# Fitting an antibody to a DUF4258 protein

How does an antibody hold a surface where oily and charged groups lie side by side? The site on this bacterial DUF4258 domain-containing protein mixes leucines, prolines and a tyrosine with arginines, acids and exposed backbone, so covering a nonpolar patch risks burying a polar neighbour without a partner.

The target sequence is: MSDKAEPLHTIRALIEQKRYRIRIHAVQHMIKEGFTEDDIVSVMQSGRILENYHEEARCLILGYVTTAASSPTPLHVLCDHSNKDAVDIVTPYIPQKPWWRTETKRGRIQ

The starting antibody Fv is: VH: EVKLEESGGGLVQPGGSMKLSCAASGFTENLNFTDWVRQSPEKGLEWVAEILSAMYGYATNYAESVKGRFTISRDDSRSVVYLQMNNLKPEDTGIYYCTGAQLWYWGQGTTLTVSS VL: DIVLTQSPASLAVSLGQRATISCRASESDSSGSKVTVNWFQQKAGQPPKFLIYANSKLVSGVPARFSGSGSGTDFSLIIHPVEEDDTAVYFCQQNSELPLTFGGGTKLEIK

Predicted structure:
């Protein structure tokens, strides 16, 4: 069973060795949404897996970072760990308020 | 600013039950995690349970010492998180803090005393 | 479970001097993964207050005289210069795996 171990420890070992790549879509999110590479790294190191997409060797990790507004900001990081030599940071983003209402996706009043 | 306020603590006999409430107010859209943490002189700070938001299916996790006895739940329409505690033991005595956003926000705590 | 061991248990420091608080993490049973720690301050009669996350990142609004360092299994909280308002118990804490765990605390007194 190739994915029997939790991938987070493998991902964190690579992150600590600076073996990660930030995809162009990730850079676009960083610029648009105002979080940094250091923020992404901190989420990878201390966050927790929310979803594990075993067939694609991808996982979604959640952590919290501080922005200039002094409030903790949730940050999602979708990463690809199919390459044993490096983790790909595919899509980091700040989750949007409407997406937290999962029953309808219509953005019900919270 | 998010504010958390616990209620429901008190004195209970061993084997009894108690339900704690945590009312959240302010900018609560960022509360993807809500955790209960307790504190006692003997054990210090001890994580108890967590519940994730609706986006994550309200997933729950429990410390081994409370698994099967405690149930965490949340009512998003009222912005309240609950901790139902059954079969209470003296070692459950402590101050119970409601926390949010992976321990960034803390309430003032509510005291539970389990004693005959 | 990741056990966090703090030292010293208590510390008395003169105003304006340096306080150094250590936190050592046991290795995880599941991976041997490196641990990342947060630091909290708790004053008498209050809940813990978040100071530092991800080993060394200062929470917004926390004075720059607080700093964190370390990686892997050995971490430090440094307060320099120490001020009277710093009288508190300081805890390290890890989110690297469940269960979340805390160090036993270090009481800082100003002498």
């Amino acid at each position: 069973m190739s994915d029997k171990a939790e991938p987070l420890h493998t991902i964190r070992a690579l992150i600590e060795q600076k073996r990660y790549r930030i995809r162009i879509h990730a850079v676009q999110h960083m610029i648009k949404e105002g979080f940094t590479e250091d923020d992404i790294v901190s989420v990878m190191q201390s966050g927790r897996i929310l979803e594990n997409y075993h067939e694609e060797a991808r996982c979604l990790i959640l952590g919290y970072v501080t922005t200039a507004a002094s409030s903790p900001t949730p940050l999602h990081v979708l990463c690809d760990h199919s390459n044993k030599d490096a983790v790909d940071i595919v899509t980091p983003y700040i989750p949007q308020k409407p997406w937290w209402r999962t029953e309808t996706k219509r953005g019900r009043i919270q | 600013e998010v504010k958390l306020e616990e209620s429901g603590g008190g004195l209970v006999q061993p084997g009894g039950s108690m339900k704690l409430s945590c009312a959240a107010s302010g900018f609560t859209e960022n509360l993807n995690f809500t955790d209960w943490v307790r504190q006692s002189p003997e054990k210090g700070l001890e994580w108890v349970a967590e519940i994730l938001s609706a986006m994550y299916g309200y997933a729950t996790n429990y410390a081994e010492s409370v698994k099967g006895r405690f149930t965490i739940s949340r009512d998003d329409s009222r912005s309240v998180v609950y901790l139902q505690m059954n079969n209470l033991k003296p070692e459950d005595t402590g101050i119970y803090y409601c926390t949010g956003a992976q321990l960034w926000y803390w309430g003032q705590g509510t005291t539970l005393t389990v004693s005959s | 479970d990741i056990v966090l061991t703090q030292s010293p248990a208590s510390l008395a420091v003169s105003l304006g001097q340096r306080a150094t608080i250590s936190c050592r993490a046991s290795e995880s049973d599941s991976s041997g993964s490196k641990v990342t720690v947060n630091w909290f301050q708790q004053k008498a009669g209050q809940p813990p207050k978040f100071l530092i996350y991800a080993n060394s990142k200062l929470v917004s609004g926390v004075p720059a005289r607080f700093s964190g360092s370390g990686s892997g299994t050995d971490f430090s909280l440094i307060i320099h210069p120490v001020e009277e308002d710093d009288t508190a118990v300081y805890f390290c804490q890890q989110n690297s795996e469940l269960p979340l765990t805390f160090g036993g605390g270090t009481k800082l007194e100003i002498k």

Every structure here, and every gain, loss or tie, is a computational estimate rather than a measurement. Numbering runs sequentially along each chain, not by an antibody convention. Each round alters the parent, meaning the best design so far.

## The central strand and its flanks

Does heavy-chain N32L with light-chain E97Y help or harm? Asn32, in CDR-H1, hydrogen-bonds to target Tyr64 through both backbone and side chain, while Glu97, in CDR-L3, has no lasting contact.

It helps, by prediction, and both replacements enter the parent. Leu32 keeps the backbone bond and nestles against target Leu62, Tyr64 and Pro74, a patch that plausibly suits a nonpolar side chain. Tyr97 touches and hydrogen-bonds to target His9, though light-chain contacts with target Ser42 and Ser46 lapse. Either replacement could supply the gain.

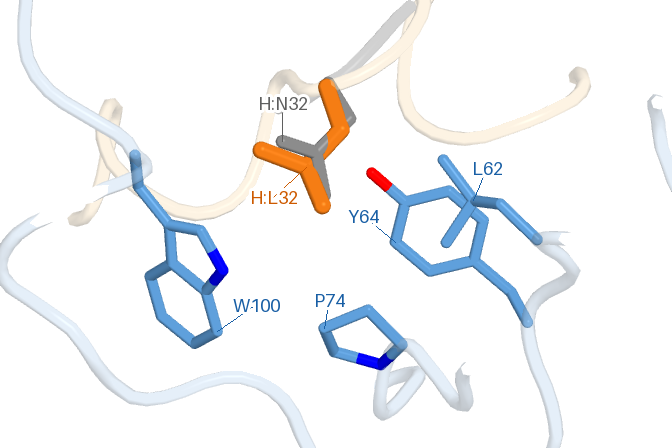
Heavy-chain N32L beside target Leu62, Tyr64, Pro74 and Trp100, with the old side chain gray, the new one orange and the target's residues blue. Only one of the repeated predictions is pictured each time, with dashes for its possible hydrogen bonds; the text follows the consensus of the predictions, so the two can differ.

How does light-chain K57R fare against the parent? Lys57, in CDR-L2, hydrogen-bonds to the backbone of target Asp38.

It fares about equally in the model, so lysine stays. Arginine keeps that bond, touches target Ser42 and forms salt bridges with Asp38 and Asp39. Exposed charge pairs may barely repay the water they displace.

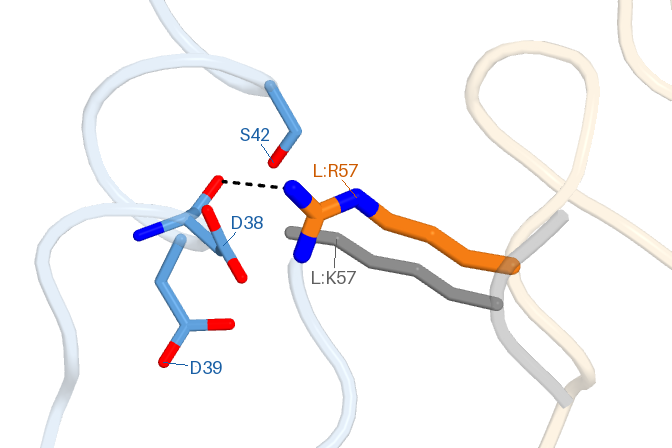
Light-chain K57R beside target Asp38, Asp39 and Ser42.

True or false: heavy-chain E29T would cost some binding? Glu29, in CDR-H1, rests against target Arg101.

False; predicted binding is retained, and the parent is unchanged. Threonine has no persistent partner, which suggests that the arginine contact contributes little.

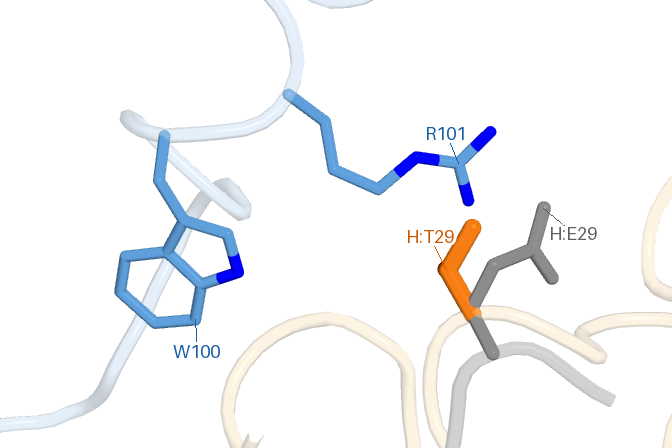
Heavy-chain E29T beside target Trp100 and Arg101.

Does heavy-chain M55F with light-chain L100A help or harm? Met55, in CDR-H2, grazes target His76, Trp100 and Arg106, and Leu100, in CDR-L3, brushes target Arg48.

Neither, really, by prediction, and the pair is set aside. Phe55 leans on target Lys105 and Arg106, while Ala100 falls out of contact. Both positions may be peripheral, or their effects may cancel.

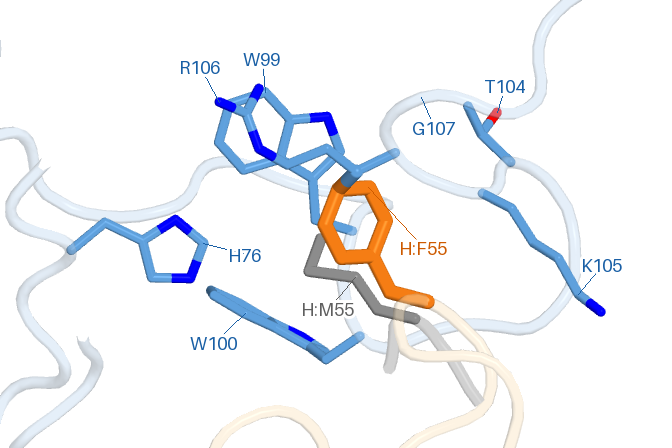
Heavy-chain M55F beside target His76, Trp100, Lys105 and Arg106.

How does heavy-chain L32S compare with the parent? Leu32 lies against target Leu62, Tyr64 and Pro74.

It is predicted to fare worse, so leucine stays. Serine retains the backbone bond and adds a side-chain bond to Tyr64, but gives up Leu62 and Pro74; light-chain Thr36 also leaves target Gln45. Covering the nonpolar patch seems worth more than the extra hydrogen bond.

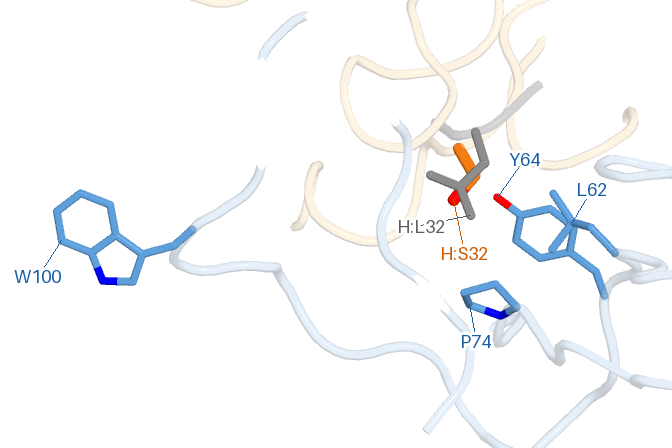
Heavy-chain L32S beside target Leu62, Tyr64, Pro74 and Trp100.

## The helices and the proline loop

True or false: heavy-chain E29L/W104M with light-chain K34L/K57N would cost binding? Glu29 meets target Arg101, and Trp104, in CDR-H3, covers target Tyr64 and Pro72. Lys34, in CDR-L1, touches target Glu16, and Lys57 bonds to the Asp38 backbone.

True; the predicted loss is large, and all four are dropped. The model finds no reliable placement for the antibody, so there are no new contacts to read. Removing an aromatic ring and two positive charges near target acids could be responsible, but no single replacement can be blamed.

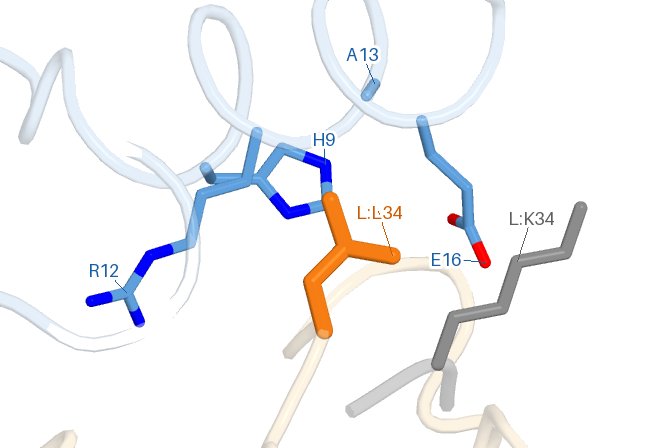
Light-chain K34L beside target His9, Arg12, Ala13 and Glu16.

Does heavy-chain N30D/W104F help or harm? Asn30, in CDR-H1, bonds through its backbone to target Tyr64 and through its side chain to the Pro72 backbone. Trp104 rests on those same residues.

It harms predicted binding, and the parent stands. Phe104 still covers both and adds target Thr66, but Asp30 loses the Pro72 bond, and light-chain Lys34 leaves target Glu16. Aspartate cannot donate a hydrogen bond to a backbone carbonyl as asparagine can, making it the likelier, though unisolated, cause.

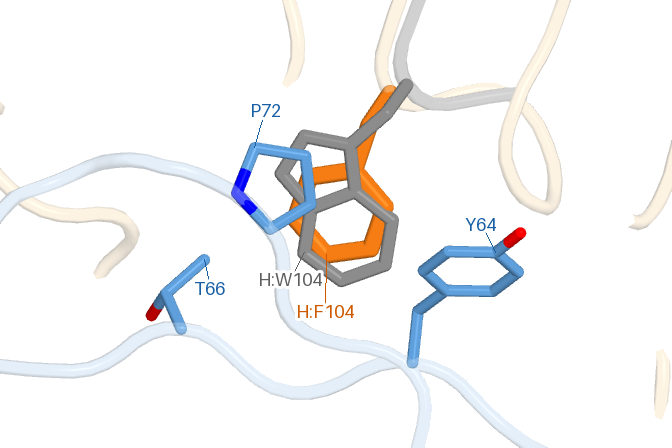
Heavy-chain W104F beside target Tyr64, Thr66 and Pro72.

## Around target Tyr64 and Arg48

How does heavy-chain L32E with light-chain Y53Q fare? Leu32 covers the Leu62 patch, while framework residue Tyr53 lies along target Val65 and Thr66 and bonds to the Thr66 backbone.

It fares worse in the model and is discarded. Glu32 gains a salt bridge to target Lys97, which heavy-chain Met55 now touches too, but abandons Leu62. Gln53 trades the tyrosine's contacts for a bond to the Tyr64 backbone, and heavy-chain Trp104 slips off Tyr64. The polar gains probably fail to repay the lost nonpolar cover.

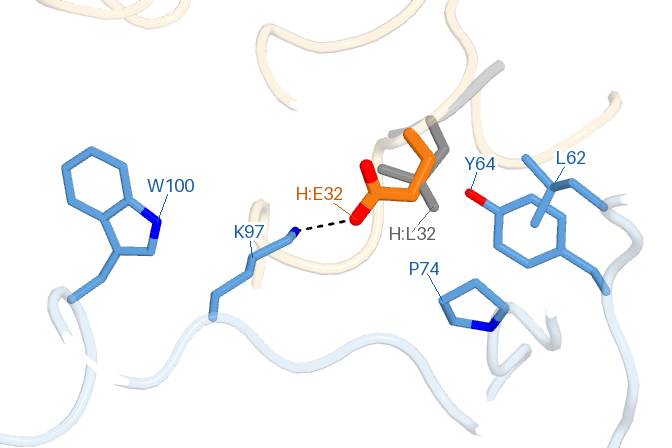
Heavy-chain L32E beside target Leu62, Tyr64, Pro74, Lys97 and Trp100.

True or false: heavy-chain Q102I with light-chain T36K would weaken binding? Gln102, in CDR-H3, sits against target Tyr64, and Thr36, in CDR-L1, against target Gln45.

True; binding is predicted to fall, and neither is kept. Both contacts survive, and Lys36 forms a salt bridge with target Glu16. However, light-chain Lys34 loses Glu16 and light-chain Tyr97 loses its His9 bond, so the new lysine may merely displace a neighbour. Isoleucine's share is unclear.

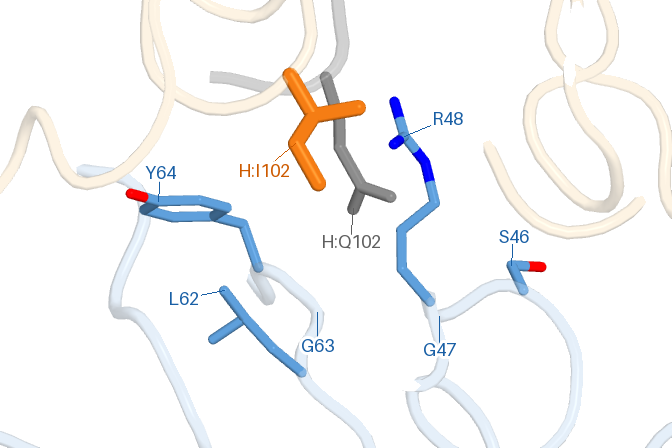
Heavy-chain Q102I beside target Arg48, Leu62, Gly63 and Tyr64.

Does heavy-chain F33L help or harm? Phe33, in CDR-H1, presses against target Arg48 and Leu62.

It helps, by prediction, and Leu33 joins the parent. Yet leucine only skims Arg48 and Tyr64, and heavy-chain Leu32 loses its side-chain contact with Tyr64. The contacts do not explain the gain; relief of crowding is one possibility.

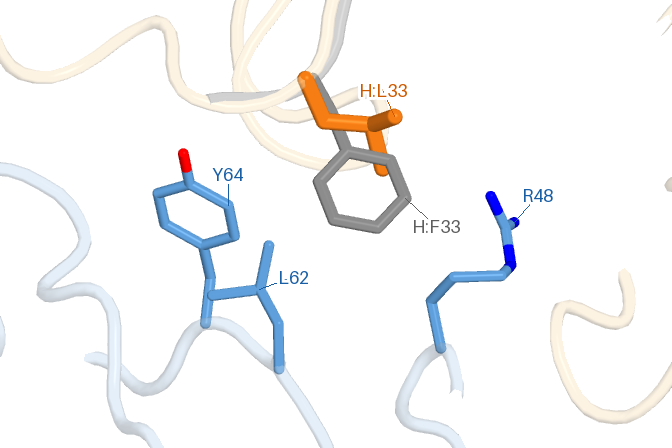
Heavy-chain F33L beside target Arg48, Leu62 and Tyr64.

How does light-chain Y53R compare with the parent? Tyr53 covers target Val65 and Thr66 and bonds to the latter's backbone.

The two are modelled as about equal, so tyrosine remains. Arginine bonds to target Ser42 instead, while heavy-chain Trp104 loses Tyr64 and light-chain Tyr97 loses its His9 bond. Nearby target Asp39 might favor the positive charge, but the contacts leave the tie unexplained.

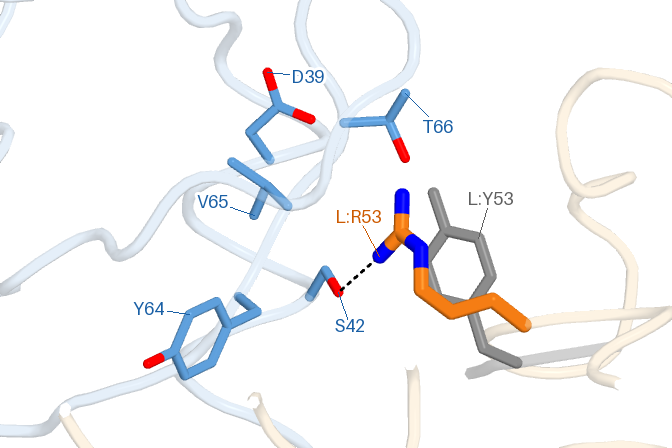
Light-chain Y53R beside target Asp39, Ser42, Tyr64, Val65 and Thr66.

True or false: light-chain L100F would cost binding? Leu100 makes only glancing contact with target Arg48.

False; predicted binding holds about level, and leucine stays. The ring settles against Arg48, heavy-chain Leu32 and Leu33 reach target Tyr64 and Leu62 respectively, and light-chain Lys57 pairs with target Asp39. Evidently more contacts need not mean a better design.

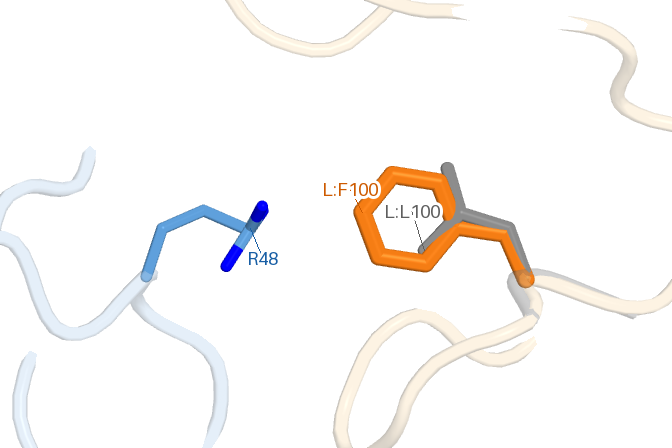
Light-chain L100F beside target Arg48.

## The light-chain side and neighbouring CDR-H3

Does heavy-chain S53A/W104F with light-chain K34Y/N95Q help or harm? Ser53, in CDR-H2, has no regular partner, and Trp104 covers target Tyr64 and Pro72. Lys34 forms a salt bridge with target Glu16, and Asn95, in CDR-L3, grazes target Ser46 and Gly47.

It helps, according to the prediction, and all four are carried forward. Tyr34 spreads across target His9, Arg12, Ala13 and Glu16, Phe104 adds Thr66, Gln95 bonds through its backbone to Arg48, and Ala53 remains out of contact. Light-chain Lys57 gains a salt bridge to Asp39, while heavy-chain Met55 leaves target Pro95 and light-chain Tyr97 loses its His9 bond.

A broad ring on the helix is a plausible benefit, though the credit cannot be divided. W104F now appears in both a losing and a winning set, which adds to the suspicion on N30D.

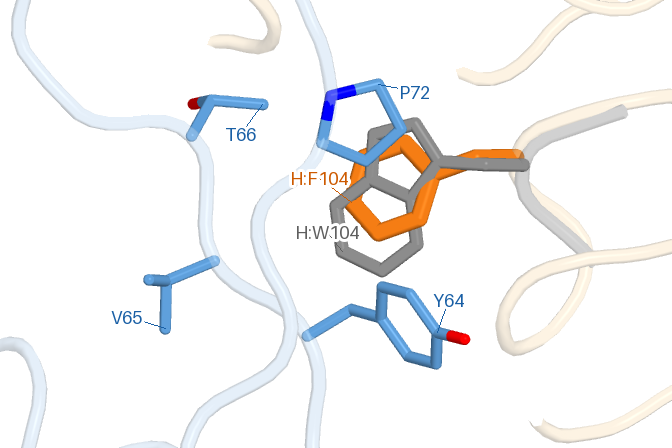
Heavy-chain W104F beside target Tyr64, Val65, Thr66 and Pro72.

How does light-chain V59I/L100H fare? Val59, in CDR-L2, brushes target Thr66, and Leu100 brushes target Arg48.

It is predicted to fare worse and is not adopted. Both contacts stay faint, and light-chain Tyr97 even regains its His9 bond, so the contacts offer no explanation.

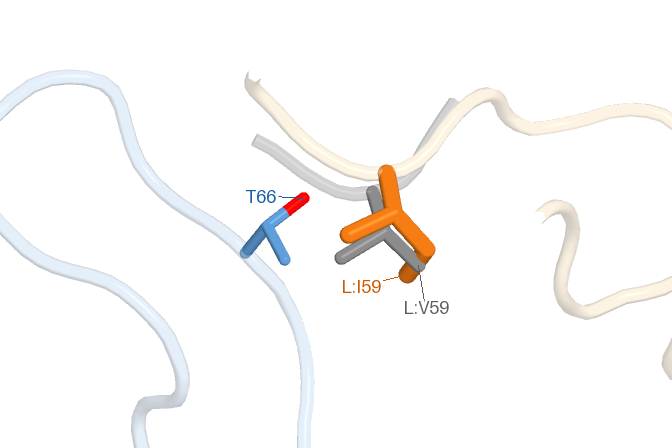
Light-chain V59I beside target Thr66.

True or false: light-chain Y53W/Y97S would cost binding? Tyr53 holds target Val65 and Thr66, including the backbone bond, while Tyr97 lightly touches target Leu8, His9 and Arg12.

True; modelled binding drops, and both tyrosines stay. Trp53 covers Ser42, Val65 and Thr66 without that bond, and Ser97 disengages. Elsewhere, light-chain Tyr34 loses Arg12, Lys57 loses its Asp39 bridge and Ser96 its Gln45 bond, despite new contacts from light-chain Thr36 and Ser60 and heavy-chain Leu32. The bulkier ring or the lost Tyr97 may shift the light chain's seating.

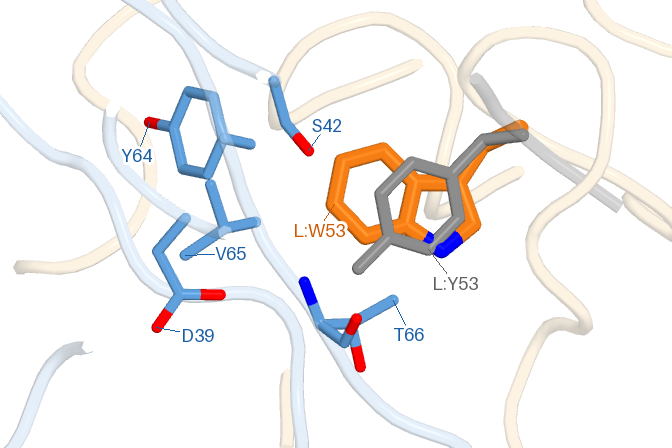
Light-chain Y53W beside target Asp39, Ser42, Tyr64, Val65 and Thr66.

## The whole interface

Which design comes out best? It carries heavy-chain N32L/F33L/S53A/W104F and light-chain K34Y/N95Q/E97Y. It is predicted to bind far better than the start, with a confidently modelled interface.

Its sequence is: VH: EVKLEESGGGLVQPGGSMKLSCAASGFTENLLLTDWVRQSPEKGLEWVAEILAAMYGYATNYAESVKGRFTISRDDSRSVVYLQMNNLKPEDTGIYYCTGAQLFYWGQGTTLTVSS VL: DIVLTQSPASLAVSLGQRATISCRASESDSSGSYVTVNWFQQKAGQPPKFLIYANSKLVSGVPARFSGSGSGTDFSLIIHPVEEDDTAVYFCQQQSYLPLTFGGGTKLEIK

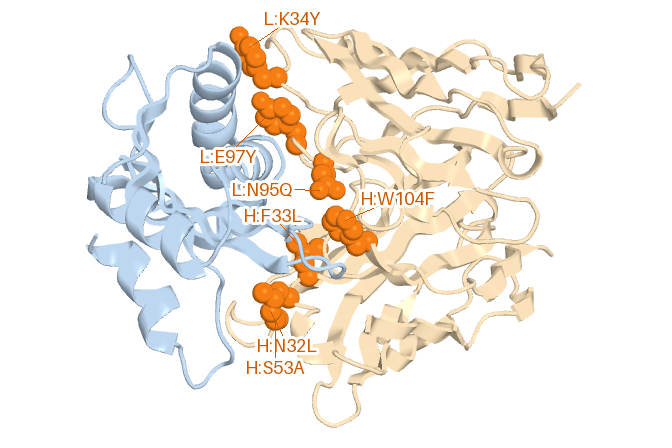
The final complex, with the target pale blue, the antibody pale orange and the side chains that differ from the start as orange spheres.

What does this target want from a binder? The predictions favor nonpolar cover around target Leu62, Tyr64, Pro72 and Pro74, from leucine at heavy-chain 32 and an aromatic ring at heavy-chain 104. They prefer leucine to phenylalanine at heavy-chain 33, and probably need a hydrogen-bond donor such as asparagine at heavy-chain 30. Heavy-chain Glu50, paired with target Arg48, and Tyr56, against target Leu50, Leu62 and His76, also carry the modelled interface but are never varied.

On the light chain, the favored design has tyrosine at 34 across the target helix, tyrosine at 53 beside target Val65 and Thr66, where arginine does about as well, and a positive residue at 57 near target Asp39. The predictions discourage a small polar side chain at heavy-chain 32 and, less certainly, acids at heavy-chain 30 or 32 and lysine at light-chain 36. They give little reason to chase extra surface salt bridges, especially at the expense of nonpolar contact.